Interviewer: The target is a bacterial hemerythrin domain-containing protein, and the binder is a 66-residue minibinder.

Target: MNAIELLTSDHEKVAKIFEKLGSTTERSAKTREELFTKLKQELDTHTHLEETIFYPALKENKLTHDMVLEAYEEHHVAKFLLNELEDMEKNREEWKAKLTVLQEAIEHHVEEEEGDLFVKTRKVLDKATLDSLGEQMQDEKLRYTAALPKQPVLS

Starting design: QKMTAKERLAEEIAEYKKKLESLKDKISPDEYAAFMSLLTELDKMGSSSPAIRFVFEKIKELVDKQ

A model of the two together, with the target as the first chain:
């Protein structure tokens, strides 16, 4: 899976979580907590991969430089909204309204990436580089999300 | 006299924070604090990017529903 395919797959996972959150009510606070925890983990992992692996590969190229800077700004706003939502009671109307702002911000970010940045990325990075970035991001994703050291096996 | 797009957005945010202050009794304390915090953070970012303006416009829509 190349870098763009991996990131597009992440975007689809996030969209599905937002869809599930959109079908909840204030009476579903436990479900909202569980889905929001998943959403935050997916977005934190996704932005980590972009900021540490994907964007640095594009940051110094004239065609993609300005979009990368804008993408960091979009990540900063999204992270702020995620933190605000995490600290709020999820059975409140205020929470759902702020979630809507986050969802629209994320959808805007995704549209800009898939509709423009990724198109430009294919012009400036060759297939071998995209495949290499994909491998690096997949390895980092597994490390970032899954790897707790296993306890020593009792012998 | 000459204002950059960044300075214009900062002025728009400052103006809207005044409007939000005038609505303080009309919205819950939690909503007021949350929206003031969001507007302040957008202003601190110091950018006029389409994404930041997009978020600013969404905040205004949410306040207007109150």
């Amino acid at each position: 899976m190349n870098a763009i395919e991996l990131l597009t797959s992440d975007h689809e996972k996030v969209a599905k979580i937002f869809e599930k959150l959109g079908s909840t009510t204030e009476r579903s606070a436990k479900t909202r907590e569980e889905l929001f925890t998943k959403l935050k983990q997916e977005l934190d992992t996704h932005t980590h991969l972009e900021e540490t692996i994907f964007y640095p590969a594009l940051k110094e190229n004239k065609l993609t430089h300005d979009m990368v800077l804008e993408a960091y700004e979009e990540h900063h706003v999204a992270k702020f909204l995620l933190n605000e939502l995490e600290d709020m009671e999820k059975n409140r109307e205020e929470w759902k309204a702020k979630l809507t702002v986050l969802q629209e911000a994320i959808e805007h970010h995704v549209e800009e990436e898939e509709g423009d940045l990724f198109v430009k990325t294919r012009k400036v990075l060759d297939k071998a580089t995209l495949d290499s970035l994909g491998e690096q991001m997949q390895d980092e994703k597994l490390r970032y999300t899954a790897a707790l050291p296993k306890q020593p096996v009792l012998s | 006299q000459k204002m950059t797009a960044k300075e214009r957005l900062a002025e728009e945010i400052a103006e809207y924070k005044k409007k939000l202050e005038s609505l303080k009794d009309k919205i819950s304390p939690d909503e007021y604090a949350a929206f003031m915090s969001l507007l302040t953070e957008l202003d601190k970012m110091g950018s006029s990017s389409p994404a930041i303006r997009f978020v600013f416009e969404k905040i205004k829509e949410l306040v207007d529903k109150q």

How does it sit?

Designer: Every structure and binding effect here comes from computation, with nothing measured. The binder's second and third helices lie against a helical face of the target; any residue numbered above 66 is the target's.

From helix 2, D30 forms a salt bridge with R92, L38 rests against F80 and K98, E41 against F80, and M45 against H76 and V77. Loop residue S49 meets E70, as do P50 and the backbone of A51 at the start of helix 3. Further along, F54 lies on E104 and H108, V55 on V77, and L62 on A97 and V101, while K58 touches V101 and pairs with E104.

Interviewer: What happens with A34S and M45Q?

Designer: The variant ranks far lower, with no reliable pose. M45 covers the target's H76 and V77, while A34 only grazes K98. Polar glutamine may suit that patch less than methionine, though the swaps aren't separated.

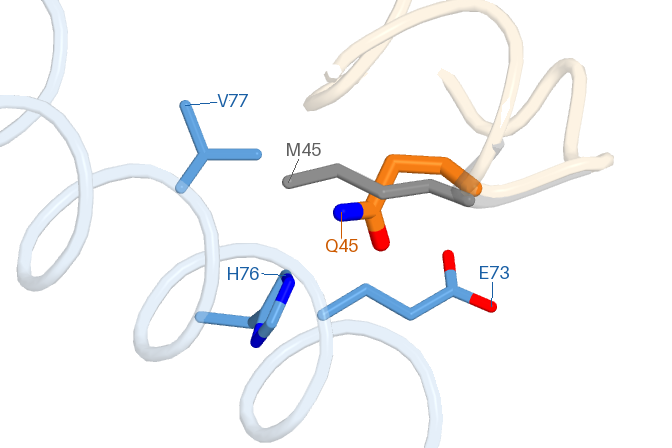
M45Q near target E73, H76 and V77, with the old side chain gray, the new one orange and target residues blue. Throughout, dashed lines are the polar contacts of just the one model drawn; the text counts only contacts that most of the models share.

Interviewer: And E31Q, F35Y and A51P?

Designer: They are predicted to bind worse, and the placement becomes uncertain. Only A51 has steady target contacts beforehand, including its backbone hydrogen bond to E70. Proline has no backbone NH to donate, which could explain the loss.

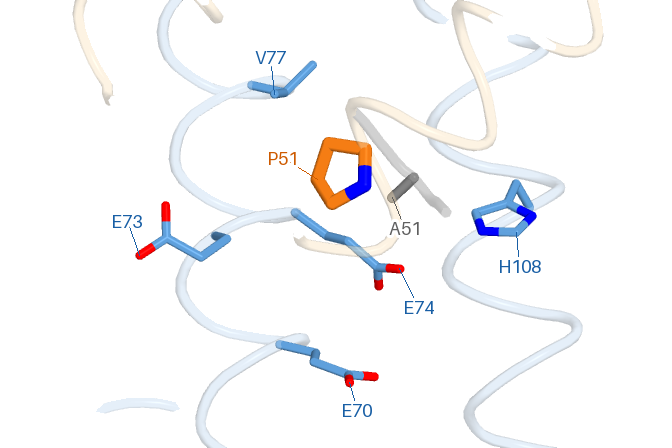
A51P with target E70, E73 and E74.

Interviewer: What about E41F, I52V and K58F?

Designer: This variant ranks higher and becomes the parent, the design that further swaps build on. F41 keeps the contact with target F80 and adds L81. F58 gives up the salt bridge to E104 but lies across T100, V101 and E104, while V52 remains marginal. Covering more nonpolar surface plausibly outweighs an exposed charge pair.

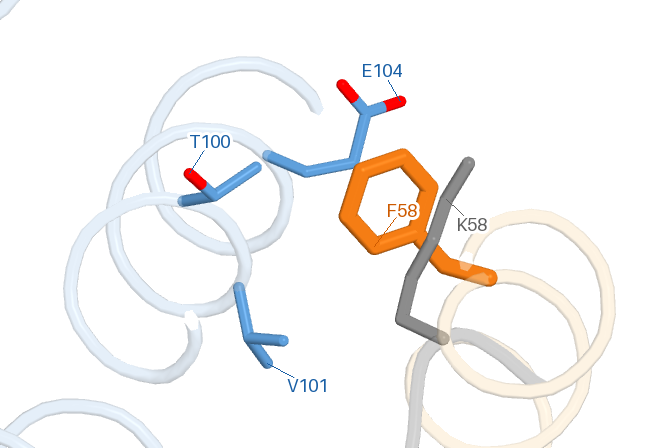
K58F beside target T100, V101 and E104.

Interviewer: How do A34N, S49N and P50R fare?

Designer: Expect a much weaker binder, with no dependable pose. In the parent, these residues touch the target's E94, E73 and E70, respectively. Arginine might seem suited to the acidic surroundings, but all three replacements are larger, and proline may help shape the start of helix 3.

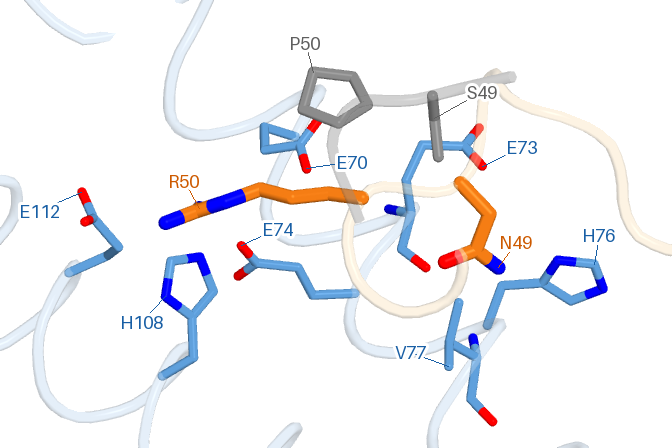
P50R and S49N laid onto the parent's pose, near target E70, E73 and E74.

Interviewer: Suppose we take L38A, F41Y and F54H.

Designer: That combination is expected to reduce affinity. Y41 gains a hydrogen bond to target H76 and H54 gains one to E104, but A38 loses leucine's hold on A97, K98 and V101. The new polar contacts apparently don't make up for the lost packing.

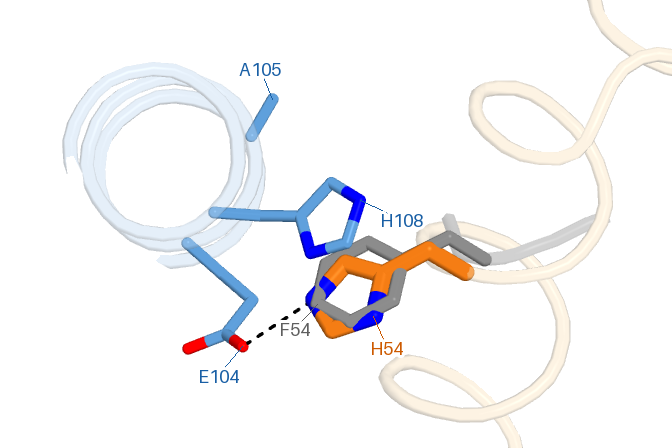
F54H alongside target E104, A105 and H108.

Interviewer: Where do P50E, A51W and F58S land?

Designer: They rank far below the parent, without a settled pose. Each has a possible cost: E50 brings negative charge toward target E70, tryptophan needs much more room than A51 beside E73 and E74, and serine removes the ring covering V101.

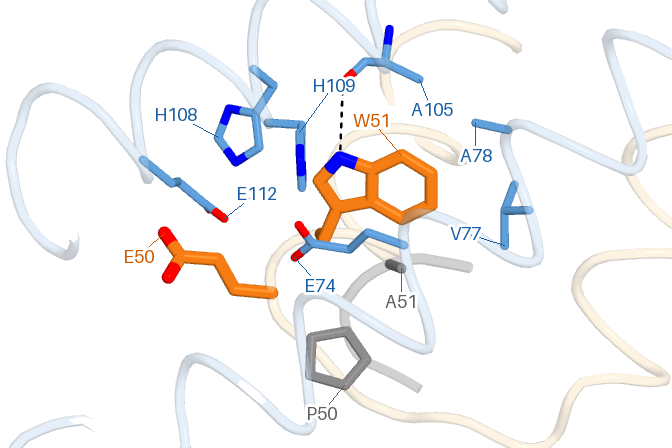
A51W and P50E with target E74, V77, H108 and E112.

Interviewer: What comes of A34G, L38F and K44R?

Designer: The variant is predicted to bind far worse and has no convincing placement. Glycine at 34, beside target E94, could loosen helix 2, and phenylalanine may not fit leucine's space against A97, K98 and V101. Arginine keeps the charge that pairs K44 with E84, so it seems the mildest swap.

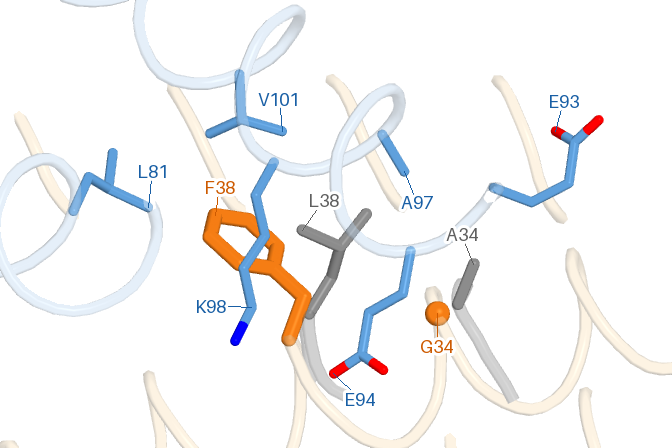
L38F and A34G overlaid on the parent's pose, with target E94, A97, K98 and V101.

Interviewer: And L38Q together with F41Y?

Designer: A large drop in affinity is expected, and the pose is unresolved. Both swaps add polar groups where the parent has hydrocarbon, against target A97 and V101 for L38, and F80 and L81 for F41. Burying such groups without partners is usually costly.

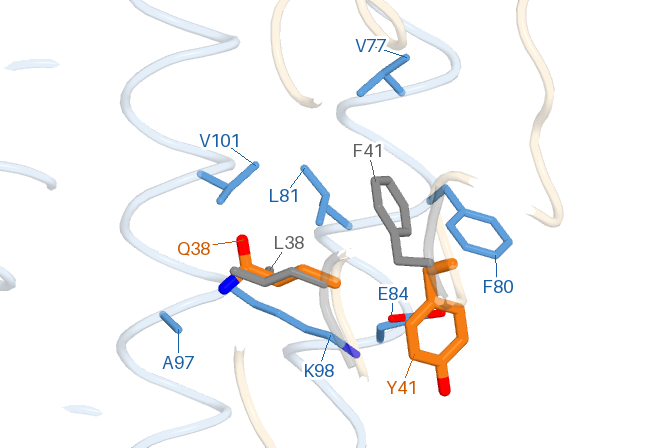
F41Y and L38Q placed on the parent's pose, near target F80, L81 and V101.

Interviewer: What if F41Y comes with L62F?

Designer: It ranks much lower, again lacking a trustworthy pose. Tyrosine adds a hydroxyl near target F80 and L81, and phenylalanine adds bulk where L62 meets T100. Every variant with Y41 so far has lost ground, but always with other swaps present.

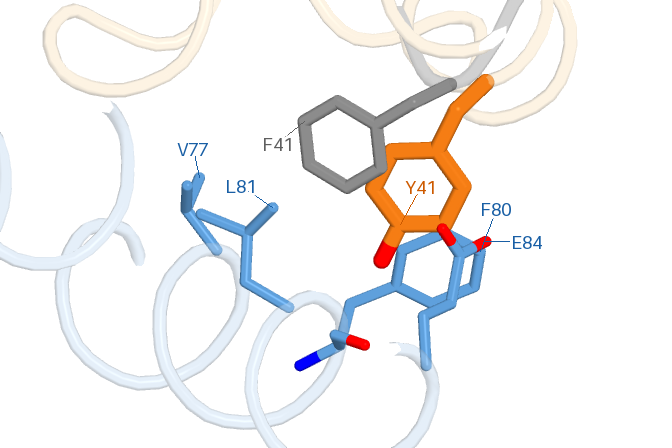
F41Y superimposed on the parent's pose, with target F80, L81 and E84.

Interviewer: How about E31D and L38I?

Designer: This is expected to be a much stronger binder, and it takes over as parent. Where leucine touches target A97, K98 and V101, isoleucine sits against L81 and V101. D31 only brushes A97, while D30 and A33 settle against E94, despite D30's like charge. Isoleucine's branching may fit the hydrophobic patch better, though D31 could contribute too.

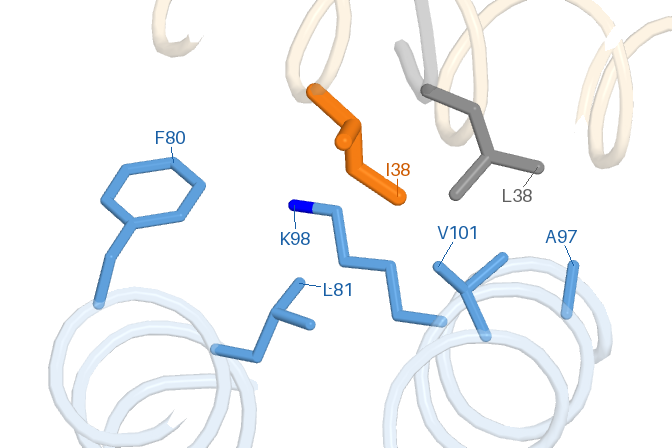
L38I among target L81, A97, K98 and V101.

Interviewer: What do R8E and S37P do?

Designer: They are predicted to bind better, so both are carried forward. Position 8, in helix 1, has no steady target contact either way. P37 loses serine's hydrogen bond to target K98, yet A34 gains E94, F35 gains A97 and I38 gains K98, and the charge clash between D30 and E94 eases. Proline usually disturbs a helix; here it may adjust how helix 2 lies.

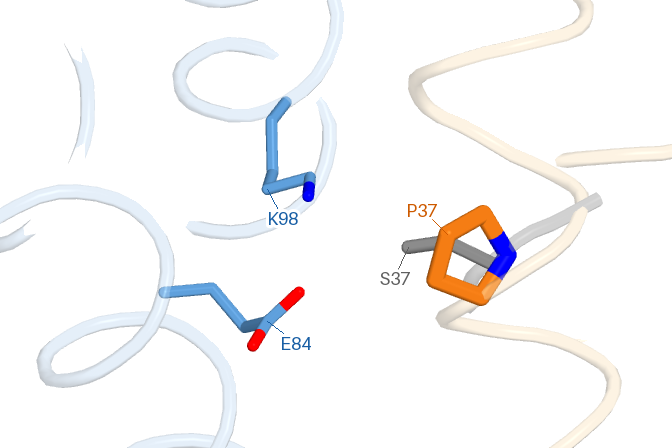
S37P near target E84 and K98.

Interviewer: And P37N with S49T?

Designer: The ranking is essentially unchanged, and the parent stays. N37 restores a hydrogen bond to target K98, and T49 touches E73 as serine does. However, A34 and F35 lose packing and D30 again nears the like charge of E94, so the effects may cancel.

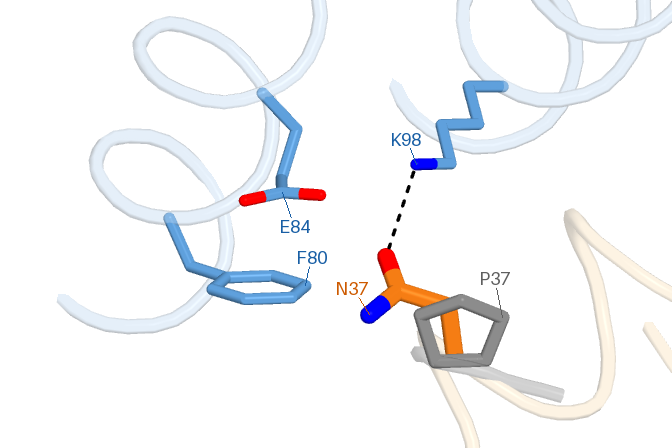
P37N with target F80, E84 and K98.

Interviewer: What is the outcome of L9M, F41E and L62V?

Designer: Together they are expected to enhance affinity, giving a new parent. F41 lies on target H76, V77 and F80; the restored glutamate still touches F80 and hydrogen-bonds to H76. M45 gains E73 and S49 hydrogen-bonds to it, though some helix 2 packing goes. Neither M9 nor V62 holds the target steadily. A ring at 41 thus appears dispensable, suggesting that F58 mattered more in the earlier gain.

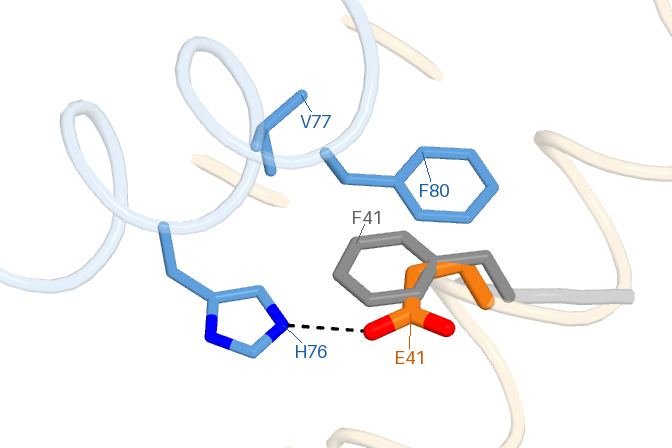
F41E beside target H76, V77 and F80.

Interviewer: How does the design take S49I and F58K?

Designer: It is predicted to bind much worse. Isoleucine cannot make serine's hydrogen bond to target E73, and S47, M45 and A51 lose their contacts there too. K58 leaves T100 and V101 for E104, A105 and H108. Both the loop's anchoring and the cover over V101 appear to suffer.

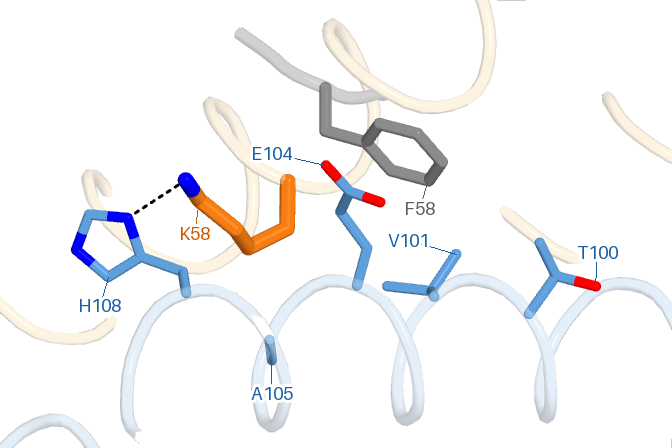
F58K with target T100, V101, E104, A105 and H108.

Interviewer: What about E41Y, P50K and F58K?

Designer: That variant ranks far lower. Y41 keeps the contacts with target H76 and F80, and K50 adds a backbone hydrogen bond to E70. But K58 touches only E104, M45 slips off E73 and H76, and S47 loses its bond to E73. Lysine's charge at 58 again seems a poor trade for the ring.

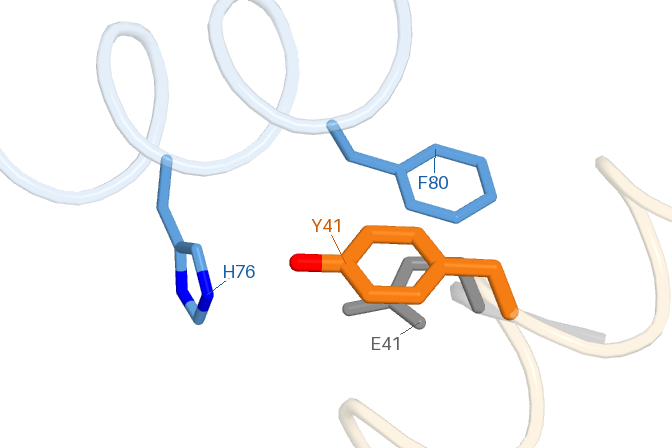
E41Y next to target H76 and F80.

Interviewer: And I38F with M45V?

Designer: A far weaker binder is expected, with no clear pose. Phenylalanine may crowd the target's L81 and V101, where isoleucine fits, and valine is probably too short to span E73, H76 and V77 as methionine does.

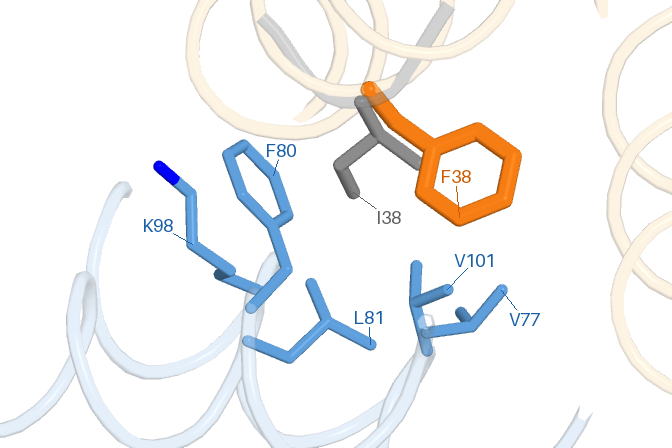
I38F laid onto the parent's pose, near target F80, L81 and V101.

Interviewer: How do I38M, E41I and A51K turn out?

Designer: They are expected to reduce affinity sharply, and no placement is reliable. M38 lacks isoleucine's branching against target L81 and V101, and I41 cannot hydrogen-bond to H76. K51 complements the charge of E73 and E74, but may be too long for alanine's spot.

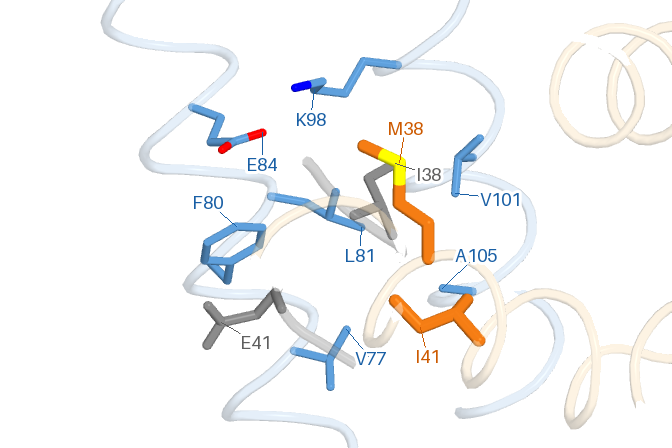
I38M and E41I with target V77, F80, L81 and V101.

Interviewer: What happens with D30T and E41K?

Designer: The pair ranks much lower. T30 touches target E93 and E94 just as aspartate does. K41 stays on F80 but loses the hydrogen bond to H76, and M45, S47 and S49 all release E73. The charge reversal at 41 is the likelier cause, perhaps by shifting the binder.

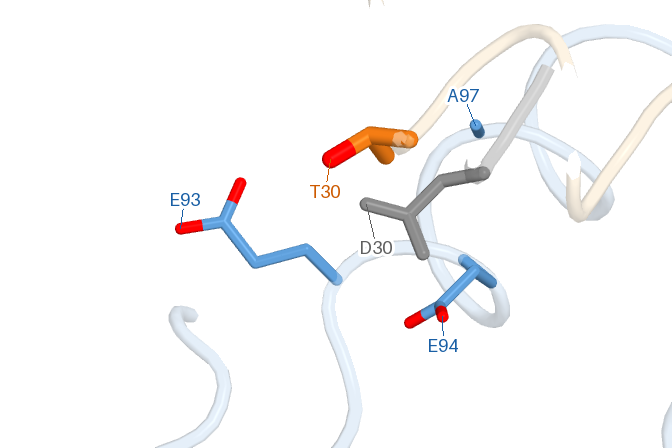
D30T near target E93, E94 and A97.

Interviewer: And P37W with F54D?

Designer: This variant is predicted to bind far worse, with its pose left uncertain. P37 only skims target F80, E84 and K98, and tryptophan may be too bulky there. Aspartate at 54 removes the ring lying on E104 and H108 and would put like charges together.

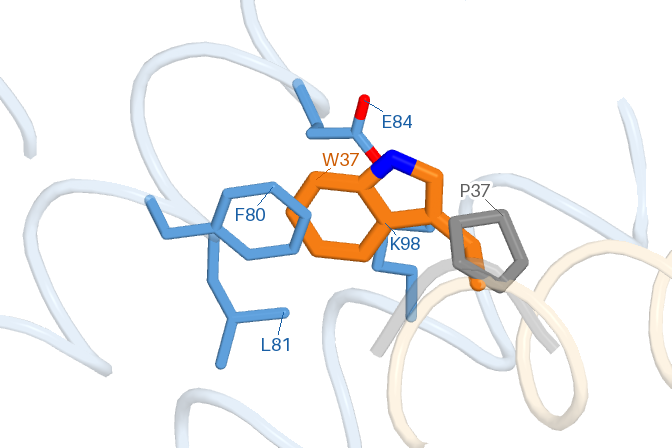
P37W overlaid on the parent's pose, with target F80, E84 and K98.

Interviewer: Which design is best overall?

Designer: The parent that emerges from L9M, F41E and L62V. It ranks far higher than the start, and its predicted interface is confident. It carries R8E, L9M, E31D, S37P, L38I, I52V, K58F and L62V, with position 41 back at glutamate.

Final design: QKMTAKEEMAEEIAEYKKKLESLKDKISPDDYAAFMPILTELDKMGSSSPAVRFVFEFIKEVVDKQ

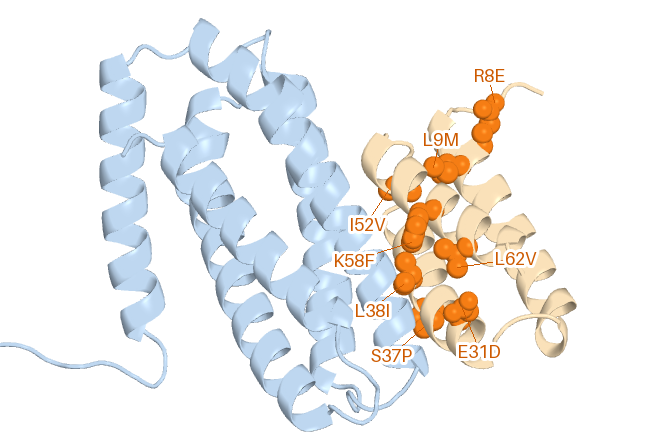
The whole final complex, with the target pale blue, the binder pale orange and side chains that differ from the start as orange spheres.

Interviewer: So what does this target want from a binder?

Designer: Since the swaps come in groups, preferences at single positions are inferences. The predictions favor well-fitted nonpolar side chains at the center: isoleucine at 38 against target L81 and V101, methionine at 45 over H76 and V77, and phenylalanines at 54, on E104 and H108, and at 58, across T100, V101 and E104.

Around these, they favor glutamate at 41, bonding to target H76, and serines at 47 and 49, bonding to E73. Compact residues suit the close approaches: alanine at 34, and proline and alanine at 50 and 51.

They disfavor shrinking 38 or making it polar or aromatic, replacing either ring with a polar or charged side chain, and crowding the start of helix 3. Although this face is rich in glutamate, no variant that introduces lysine or arginine ranks higher, and extra hydrogen bonds don't appear to compensate for lost packing.